# Minibinder variants against an Actinomycetota phosphohydrolase-associated domain

The binder covers a mostly helical surface of its target, a phosphohydrolase-associated domain-containing protein from Actinomycetota. Aliphatic side chains and glycines lie there alongside charged and polar residues.

Target sequence: MSWADRIAYVCHDFEDAVHADIVTLDDLPAVVLDRCGPRRSTWLSAFIQGVVEGSVAAGRVAMSEPLAEALAAFRSLNYERIYLRPESLAQGRAVVSVLQGLVEHFAARPERIPGSDSPDPSGIEALHRSIAYVAGMTDRFACQAAIDELHWPEQELPRGLDAHHPRTV

Starting 65-residue minibinder: SLFSEKFRKFMMELVKAAAEKKKDDPDVAKFLETGEITVDSLRSFLSKNSSKFNFISFGFLVLFN

This is the structural model for those sequences.
């Protein structure tokens, strides 16, 4: 991923989050305000100049140290306030809890796995079979299995499986 | 915490198993050729291939971020 892509994603995501009332402009990290200015056009200009100056100084594509620190602070704020906000974490925790429950259930009950003809697999073999079975499930199948096998309350199932994934920046 | 070290290890195995079930995809096959799989390499791979592993990839990214 290029420096241009990293800069664009960070600035764009924060501005979108301001428009969505997820954060406010006052949440802008102080080091970004001080080194890059108060708005998107000044952030983009500063970070682009930071790559230009850093690359000239290093003799390879690089960001200047002061602007690299500002970009890191900006990225950290976006991660904490936008990507890991409570709604996304709640859905992710529900997903992890369902997956954990299914793996544990089928490891303890290997006869519940379709086509399991082996009489009594060992503890580690039963676990591996459970992992392989759960790994092959679609999201829809996994949610239904949670209802049927774990008696999971339908209202506690992960919602918005089409929900926003955390960005990799 | 909510998630034990044992379960973090199981999530890595779960992602590996899911990737192996999709080995006919050239991008997945190439990723699996690397041998040892790390949290960082799995995070990068799942982020680029999230639509292939939605439930599992989302759980992994939350657990290891």
């Amino acid at each position: 991923m290029s420096w241009a892509d990293r800069i664009a994603y960070v600035c764009h995501d924060f501005e979108d989050a301001v428009h969505a009332d997820i954060v406010t402009l006052d949440d802008l990290p102080a080091v970004v305000l001080d080194r890059c200015g108060p708005r998107r056009s000044t952030w983009l200009s500063a970070f682009i100049q930071g790559v230009v100056e850093g690359s000239v100084a290093a003799g390879r594509v690089a960001m200047s140290e002061p602007l690299a620190e500002a970009l890191a602070a900006f990225r950290s704020l976006n991660y904490e306030r936008i990507y890991l906000r409570p709604e996304s974490l709640a859905q992710g925790r529900a997903v992890v809890s369902v997956l954990q429950g299914l793996v544990e259930h089928f490891a303890a009950r290997p006869e519940r796995i379709p086509g399991s003809d082996s009489p009594d697999p060992s503890g580690i073999e039963a676990l591996h079979r459970s992992i392989a079975y759960v790994a092959g499930m679609t999201d829809r199948f996994a949610c239904q299995a949670a209802i049927d096998e774990l008696h999971w309350p339908e209202q506690e199932l992960p919602r918005g499986l089409d929900a926003h994934h955390p960005r990799t920046v | 915490s909510l998630f034990s070290e044992k379960f973090r290890k199981f999530m890595m195995e779960l992602v590996k198993a899911a990737a192996e079930k999709k080995k006919d995809d050239p991008d997945v096959a190439k990723f699996l050729e690397t041998g040892e799989i790390t949290v960082d390499s799995l995070r990068s791979f799942l982020s680029k291939n999230s639509s292939k592993f939605n439930f599992i990839s989302f759980g992994f990214l939350v657990l290891f971020n």

At the start, the binder's helices 1 and 4 cover target residues including V95, V96, L99 and A135. All structures and binding changes here come from computational prediction, not measurement. Each candidate is made from, and compared with, the best design so far, called the parent.

## 1. G59K

Binder G59, in helix 4, only grazes target V95 and V96. With G59K, predicted affinity for the target is much worse.

The candidate cannot be placed reliably on the target. A long, charged lysine probably finds neither room nor a partner where the helix passes these valines.

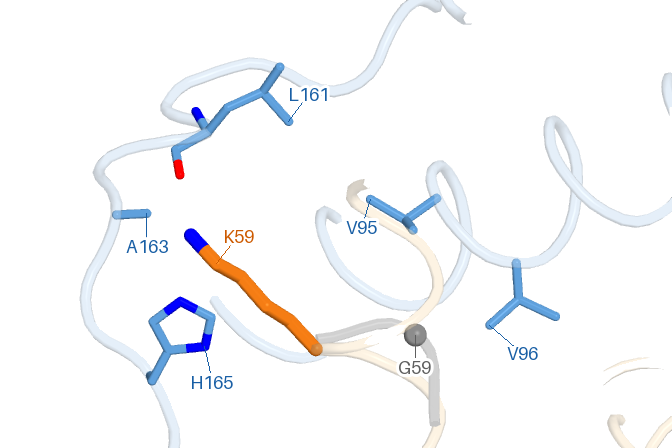
G59K laid onto the parent's pose near target V95 and V96, with the old side chain gray, the new one orange and target residues blue. Dashes in these pictures mark polar contacts in a single prediction; a bond that most other predictions lack is treated as absent in the text.

## 2. L2V/I56T/G59K

G59K is combined with replacements at binder L2, a loop residue against target R93, and I56, in helix 4 against target L99 and A135. Together they leave the binder's predicted hold far looser than the parent's.

No dependable bound arrangement emerges. G59K alone has a similar effect, so this says little about L2V or I56T.

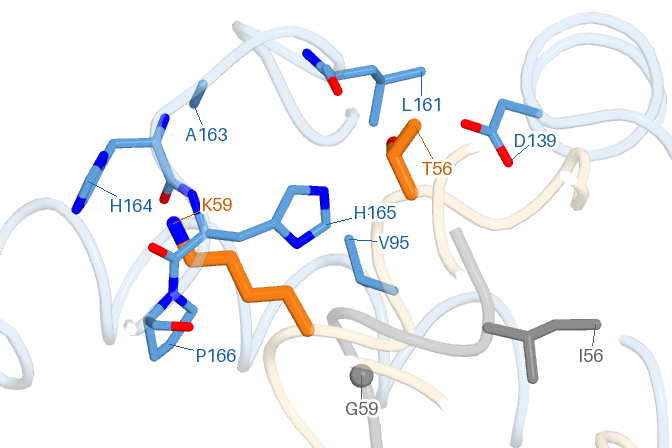
I56T/G59K laid onto the parent's pose, near target V95, D139 and L161.

## 3. N54G

Binder N54 sits in the loop just before helix 4 and brushes target D139. Summary for N54G: a large predicted improvement, and this candidate becomes the parent.

G54 touches D139 just as lightly, so contacts do not explain the gain. Glycine allows backbone angles that other residues resist, which may help the neighbouring helix settle onto the target.

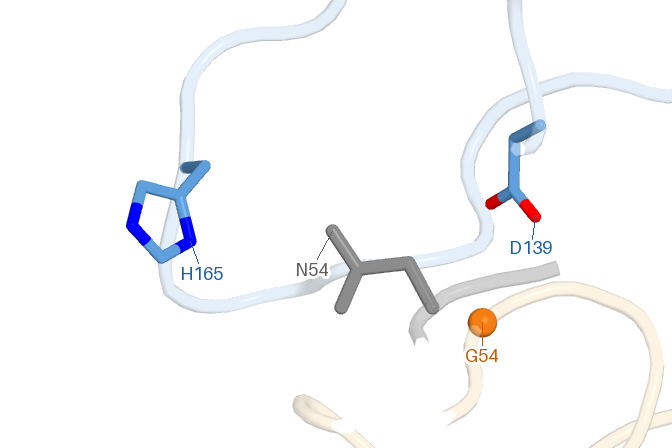
N54G beside target D139 and H165.

## 4. S47M

Binder S47, in helix 3, makes marginal contact with target Y79. With S47M applied, binding is expected to stay about the same, and the parent is kept.

M47 rests against Y79, and binder L61 gains a backbone hydrogen bond to that tyrosine. These additions bring no clear benefit, perhaps because they lie outside the main hydrophobic patch.

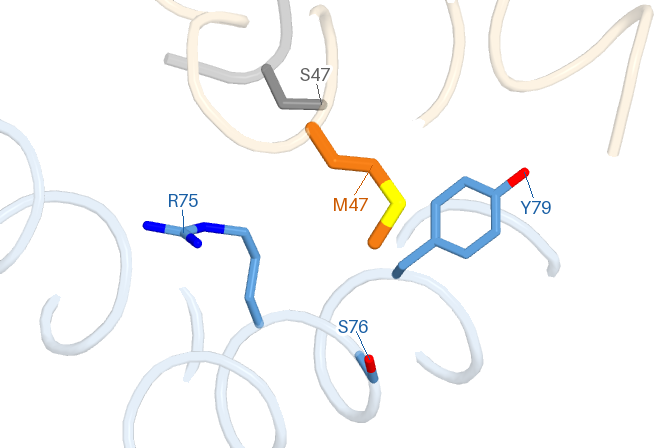
S47M with target R75, S76 and Y79.

## 5. F55D

Binder F55, in helix 4, nestles among target V95, D139, C143 and P158, and its backbone hydrogen-bonds to D139. For F55D, computed affinity drops sharply.

The modelling yields no trustworthy complex. Aspartate removes the ring from a largely nonpolar pocket and would put a negative charge beside D139, both plausible penalties.

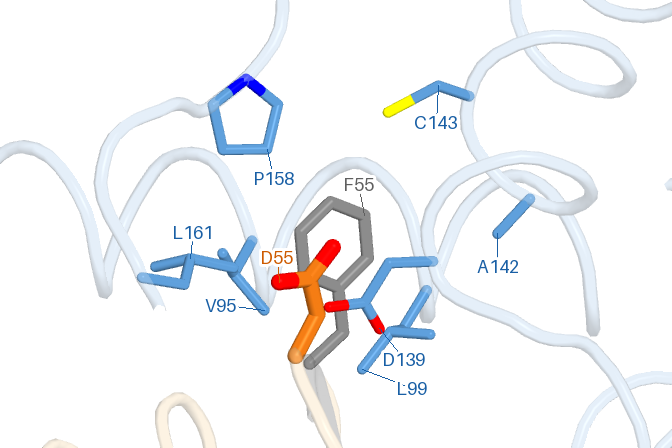
F55D laid onto the parent's pose, among target V95, D139, C143 and P158.

## 6. F55N

The same binder phenylalanine, lying against target V95, D139, C143 and P158, becomes asparagine. F55N leaves the modelled hold looser than the parent's.

N55 keeps the backbone hydrogen bond and the contacts with V95 and D139, but no longer reaches C143 or P158. A neutral amide seems less disruptive than aspartate, yet too small and polar to stand in for the ring.

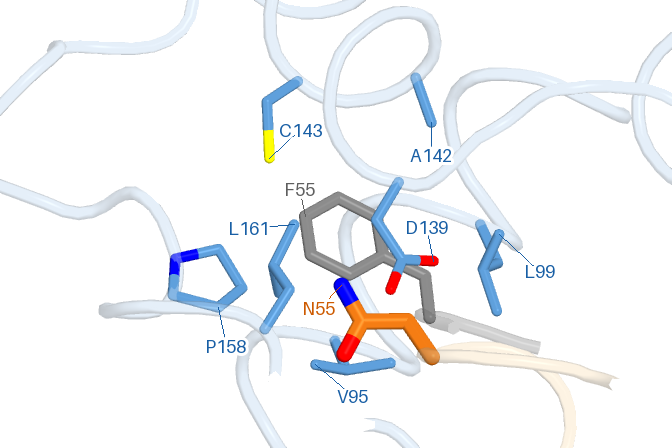
F55N among target V95, D139, C143 and P158.

## 7. L2Q

In the current parent, binder L2 only skims target R93. Summary for L2Q: an essentially neutral change in predicted binding, which is not carried forward.

Q2 has equally little contact with R93, which may explain the tolerance. Elsewhere, binder K48 meets target A72 and binder F58 meets target V95, while binder L14 loses target L99.

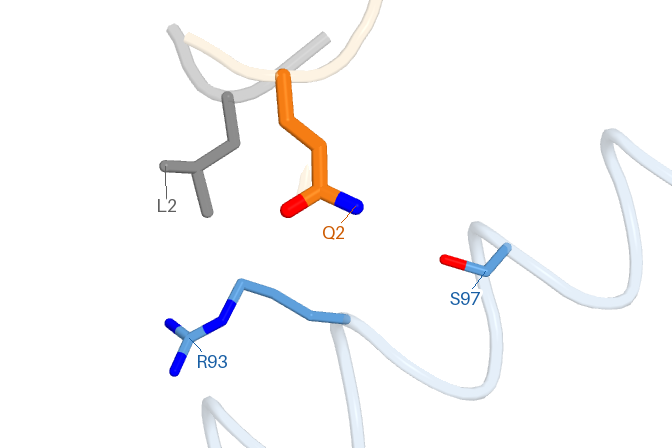
L2Q near target R93 and S97, with the parent laid onto the candidate's pose.

## 8. F7Q

Binder F7, in helix 1, lies against target V96 and Q100. With F7Q applied, predicted binding is enhanced, and the parent now carries F7Q/N54G.

Q7 still touches V96 and forms a hydrogen bond with Q100, while binder F58 gains contact with target V95. This spot borders polar target side chains, so an amide probably suits it better than an aromatic ring.

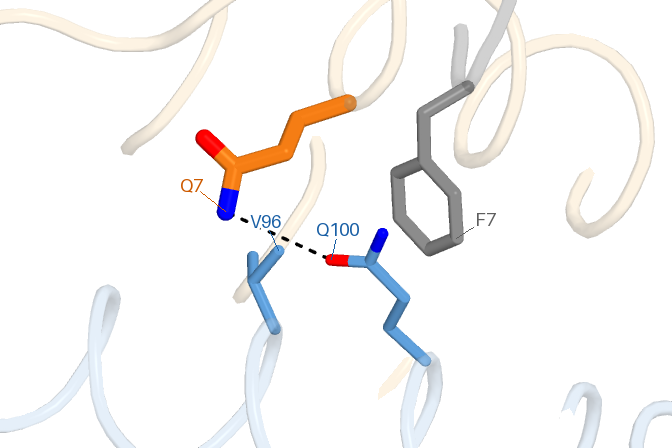
F7Q with target V96 and Q100.

## 9. F3Q/F55R/G59K

Three binder residues change: loop residue F3 against target R93, F55 in its pocket beside target D139, and G59 near target V95 and V96. Predicted affinity for this combination is far worse.

No convincing placement is found. Arginine could in principle pair with D139, but nothing here offsets G59K, and the separate effects of F3Q and F55R remain unknown.

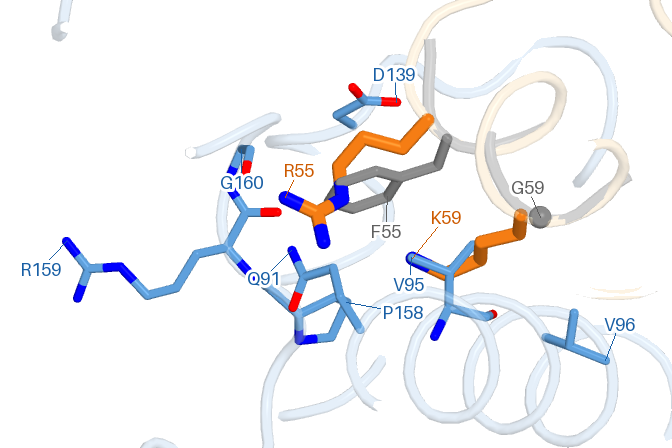
F55R/G59K laid onto the parent's pose, near target V95, V96, D139 and P158.

## 10. F3L/Q7E/G59A

In the parent, binder F3 leans on target R93, Q7 touches target V96 and hydrogen-bonds to Q100, and G59 scarcely reaches target V95 and V96. F3L/Q7E/G59A leaves the predicted hold tighter, and all three replacements pass into the new parent.

The binder shifts on the target. E7 forms a salt bridge with R93, A59 fits against target G92 and V95, and L3 only brushes R93 and V96. Binder L2 gains contact with target L89 and a backbone hydrogen bond to R93. Target L99 gains binder F55 but loses M11, and target A135 loses binder K21 and I56. The charge pair and the snug methyl group are both plausible contributors, but no replacement can be credited alone.

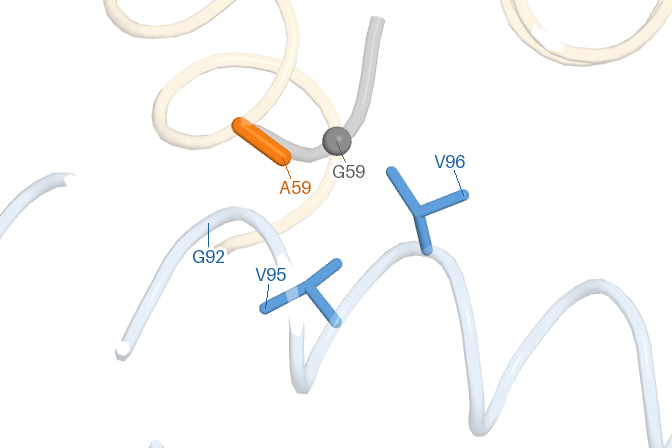
G59A with target G92, V95 and V96.

## 11. F55N/F58Q/N65L

Binder F55 now contacts target V95, L99, D139, C143, P158 and L161. Binder F58, also in helix 4, covers target S88 and Q91, and the terminal N65 grazes target D21, I22 and V23. Summary for F55N/F58Q/N65L: a large predicted setback.

N55 adds a hydrogen bond to D139, but its packing shrinks to V95 and D139. Q58 meets L161, L65 meets target L84, and binder K21 regains target A135. The emptied pocket probably contributes, since F55N is also unfavourable alone.

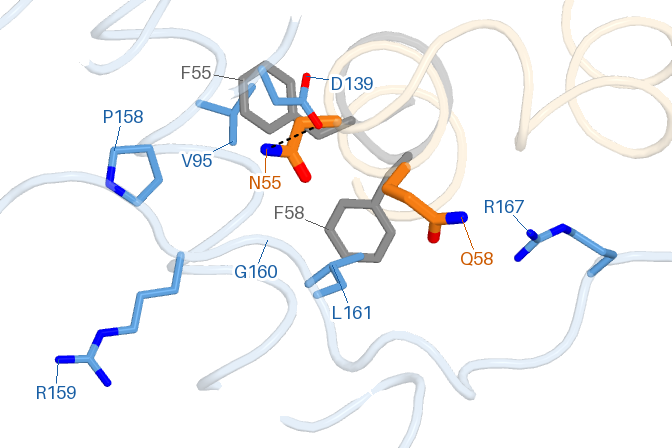
F55N/F58Q with target V95, D139, P158 and L161.

## 12. F10M/A17E/G54N

In binder helix 1, F10 sits on target L99, Q100 and V103, and A17 lightly touches target I131 and A135. Binder G54, near target D139, reverts to asparagine. With F10M/A17E/G54N applied, computed binding is greatly reduced.

The bound geometry is too uncertain to read. Undoing the favourable N54G is a likely cause, and a glutamate facing nonpolar residues may add to it, but the effects cannot be separated.

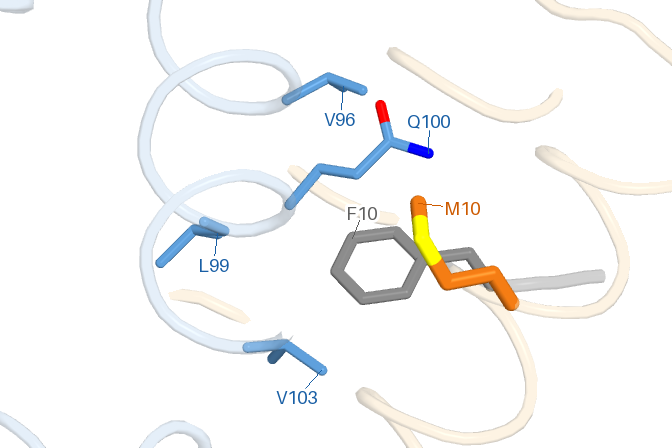
F10M laid onto the parent's pose, near target L99, Q100 and V103.

## 13. E7L/F10S/R43H

Binder E7 pairs with target R93, and F10 covers target L99, Q100 and V103. Binder R43, in helix 3, forms a salt bridge with target D27 while lying near the like-charged target R81. For E7L/F10S/R43H, modelled affinity falls steeply.

The binder moves and both salt bridges vanish. L7 lies on target V96 and Q100, S10 hardly reaches target L127 and I131, and H43 has no stable partner. Binder L2 loses target L89 and R93, and M11 loses V96, although binder E13 and L14 gain I131 and K21 gains A135. Lost charge pairing and lost packing may both matter.

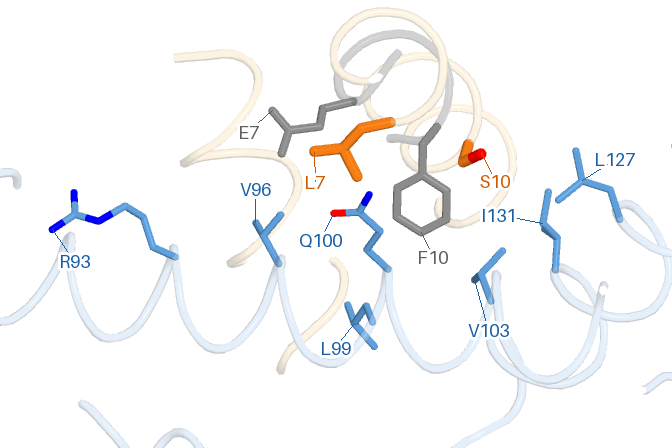
E7L/F10S with target R93, V96, Q100, L127 and I131.

## 14. F58R

Binder F58 rests on target S88 and Q91. F58R leaves the predicted hold roughly as it was, so the parent stays.

The binder repositions, R58 hydrogen-bonds to the backbone of target R159, and binder F55 loses target L99. The new polar contact may roughly compensate for the lost packing.

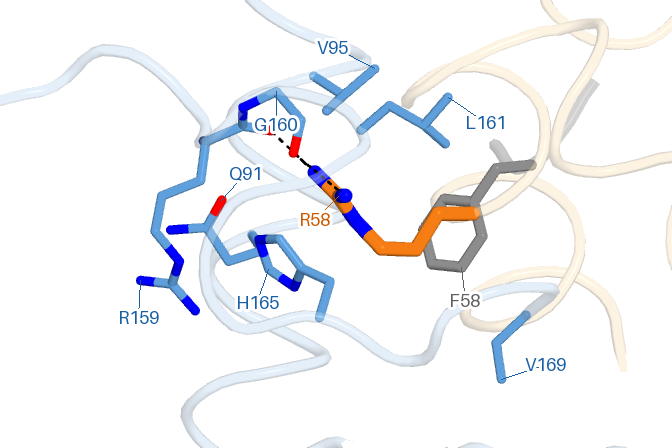
F58R with target Q91, V95, R159 and L161.

## 15. E7W

Binder E7, the salt-bridge partner of target R93, becomes tryptophan. Summary for E7W: a major setback in predicted binding.

W7 lies against target V96 and Q100, as phenylalanine and leucine do at this position. The salt bridge goes, along with binder L2's backbone bond to R93, M11's contact with V96 and A59's with target G92. Binder L61, L63 and N65 gain contacts with target Y79, V96 and L84, respectively. This single replacement suggests that polar pairing at position 7 is worth more than hydrophobic bulk.

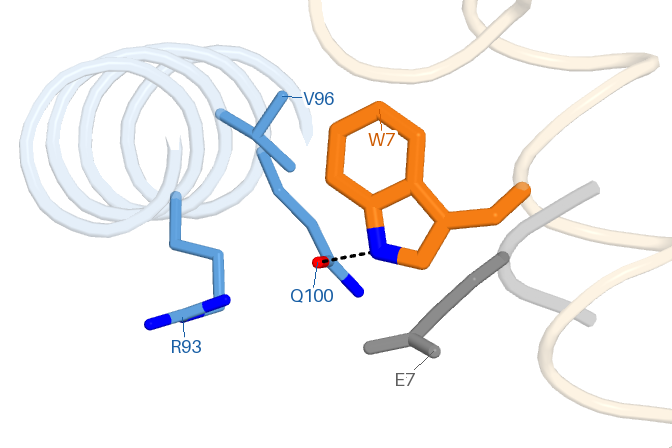
E7W with target R93, V96 and Q100.

## 16. F10V

Binder F10 spans target L99, Q100 and V103. With F10V applied, binding is predicted to be roughly maintained, and the parent is retained.

V10 keeps Q100 and V103 but not L99. Binder L3 and E7 settle against target V96, binder K6 forms a salt bridge with target E104, and binder L2 loses target L89. A smaller nonpolar residue appears adequate, perhaps helped by these adjustments.

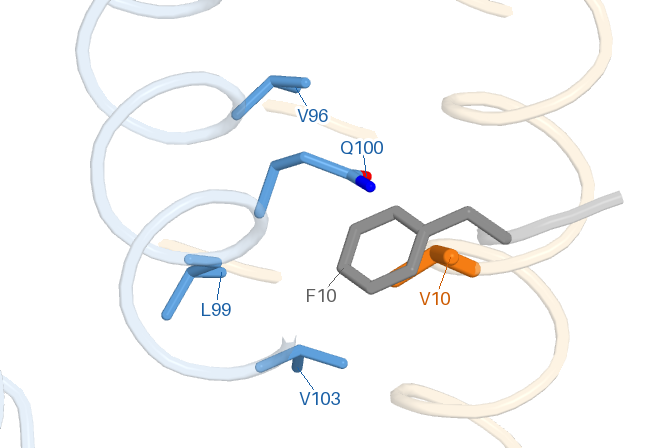
F10V with target V96, L99, Q100 and V103.

## The resulting design

Candidate 10 ranks best overall. It differs from the start by F3L/F7E/N54G/G59A, and has far better predicted binding and a confidently modelled interface.

Final sequence: SLLSEKERKFMMELVKAAAEKKKDDPDVAKFLETGEITVDSLRSFLSKNSSKFGFISFAFLVLFN

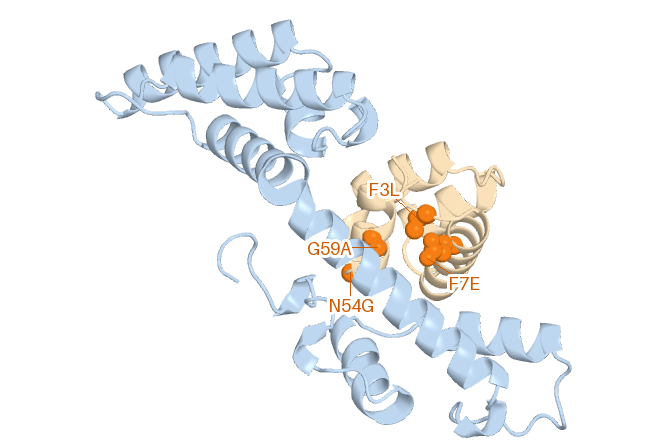
The whole final complex, with the target pale blue, the binder pale orange and the side chains that differ from the start as orange spheres.

## What this target wants from a binder

The predictions favour a nonpolar core built from binder helices 1 and 4. F55 fills the pocket around target V95, C143 and P158, while binder F10, M11, L14 and A18 cover the patch around target V96, L99 and A135. Glycine is preferred over asparagine at binder position 54. Position 59 suits a small residue, with alanine fitting against target G92 and V95.

At the polar border, binder position 7 does best with a side chain that finds a partner: glutamine for target Q100, or glutamate for target R93. Position 10 tolerates valine and position 58 arginine, while the single replacements at 2 and 47 make little difference.

The predictions argue against lysine at 59, small polar or acidic residues at 55, and bulky hydrophobic residues at 7. Extra contacts around target Y79 or L84 do not appear to make up for disturbing those positions.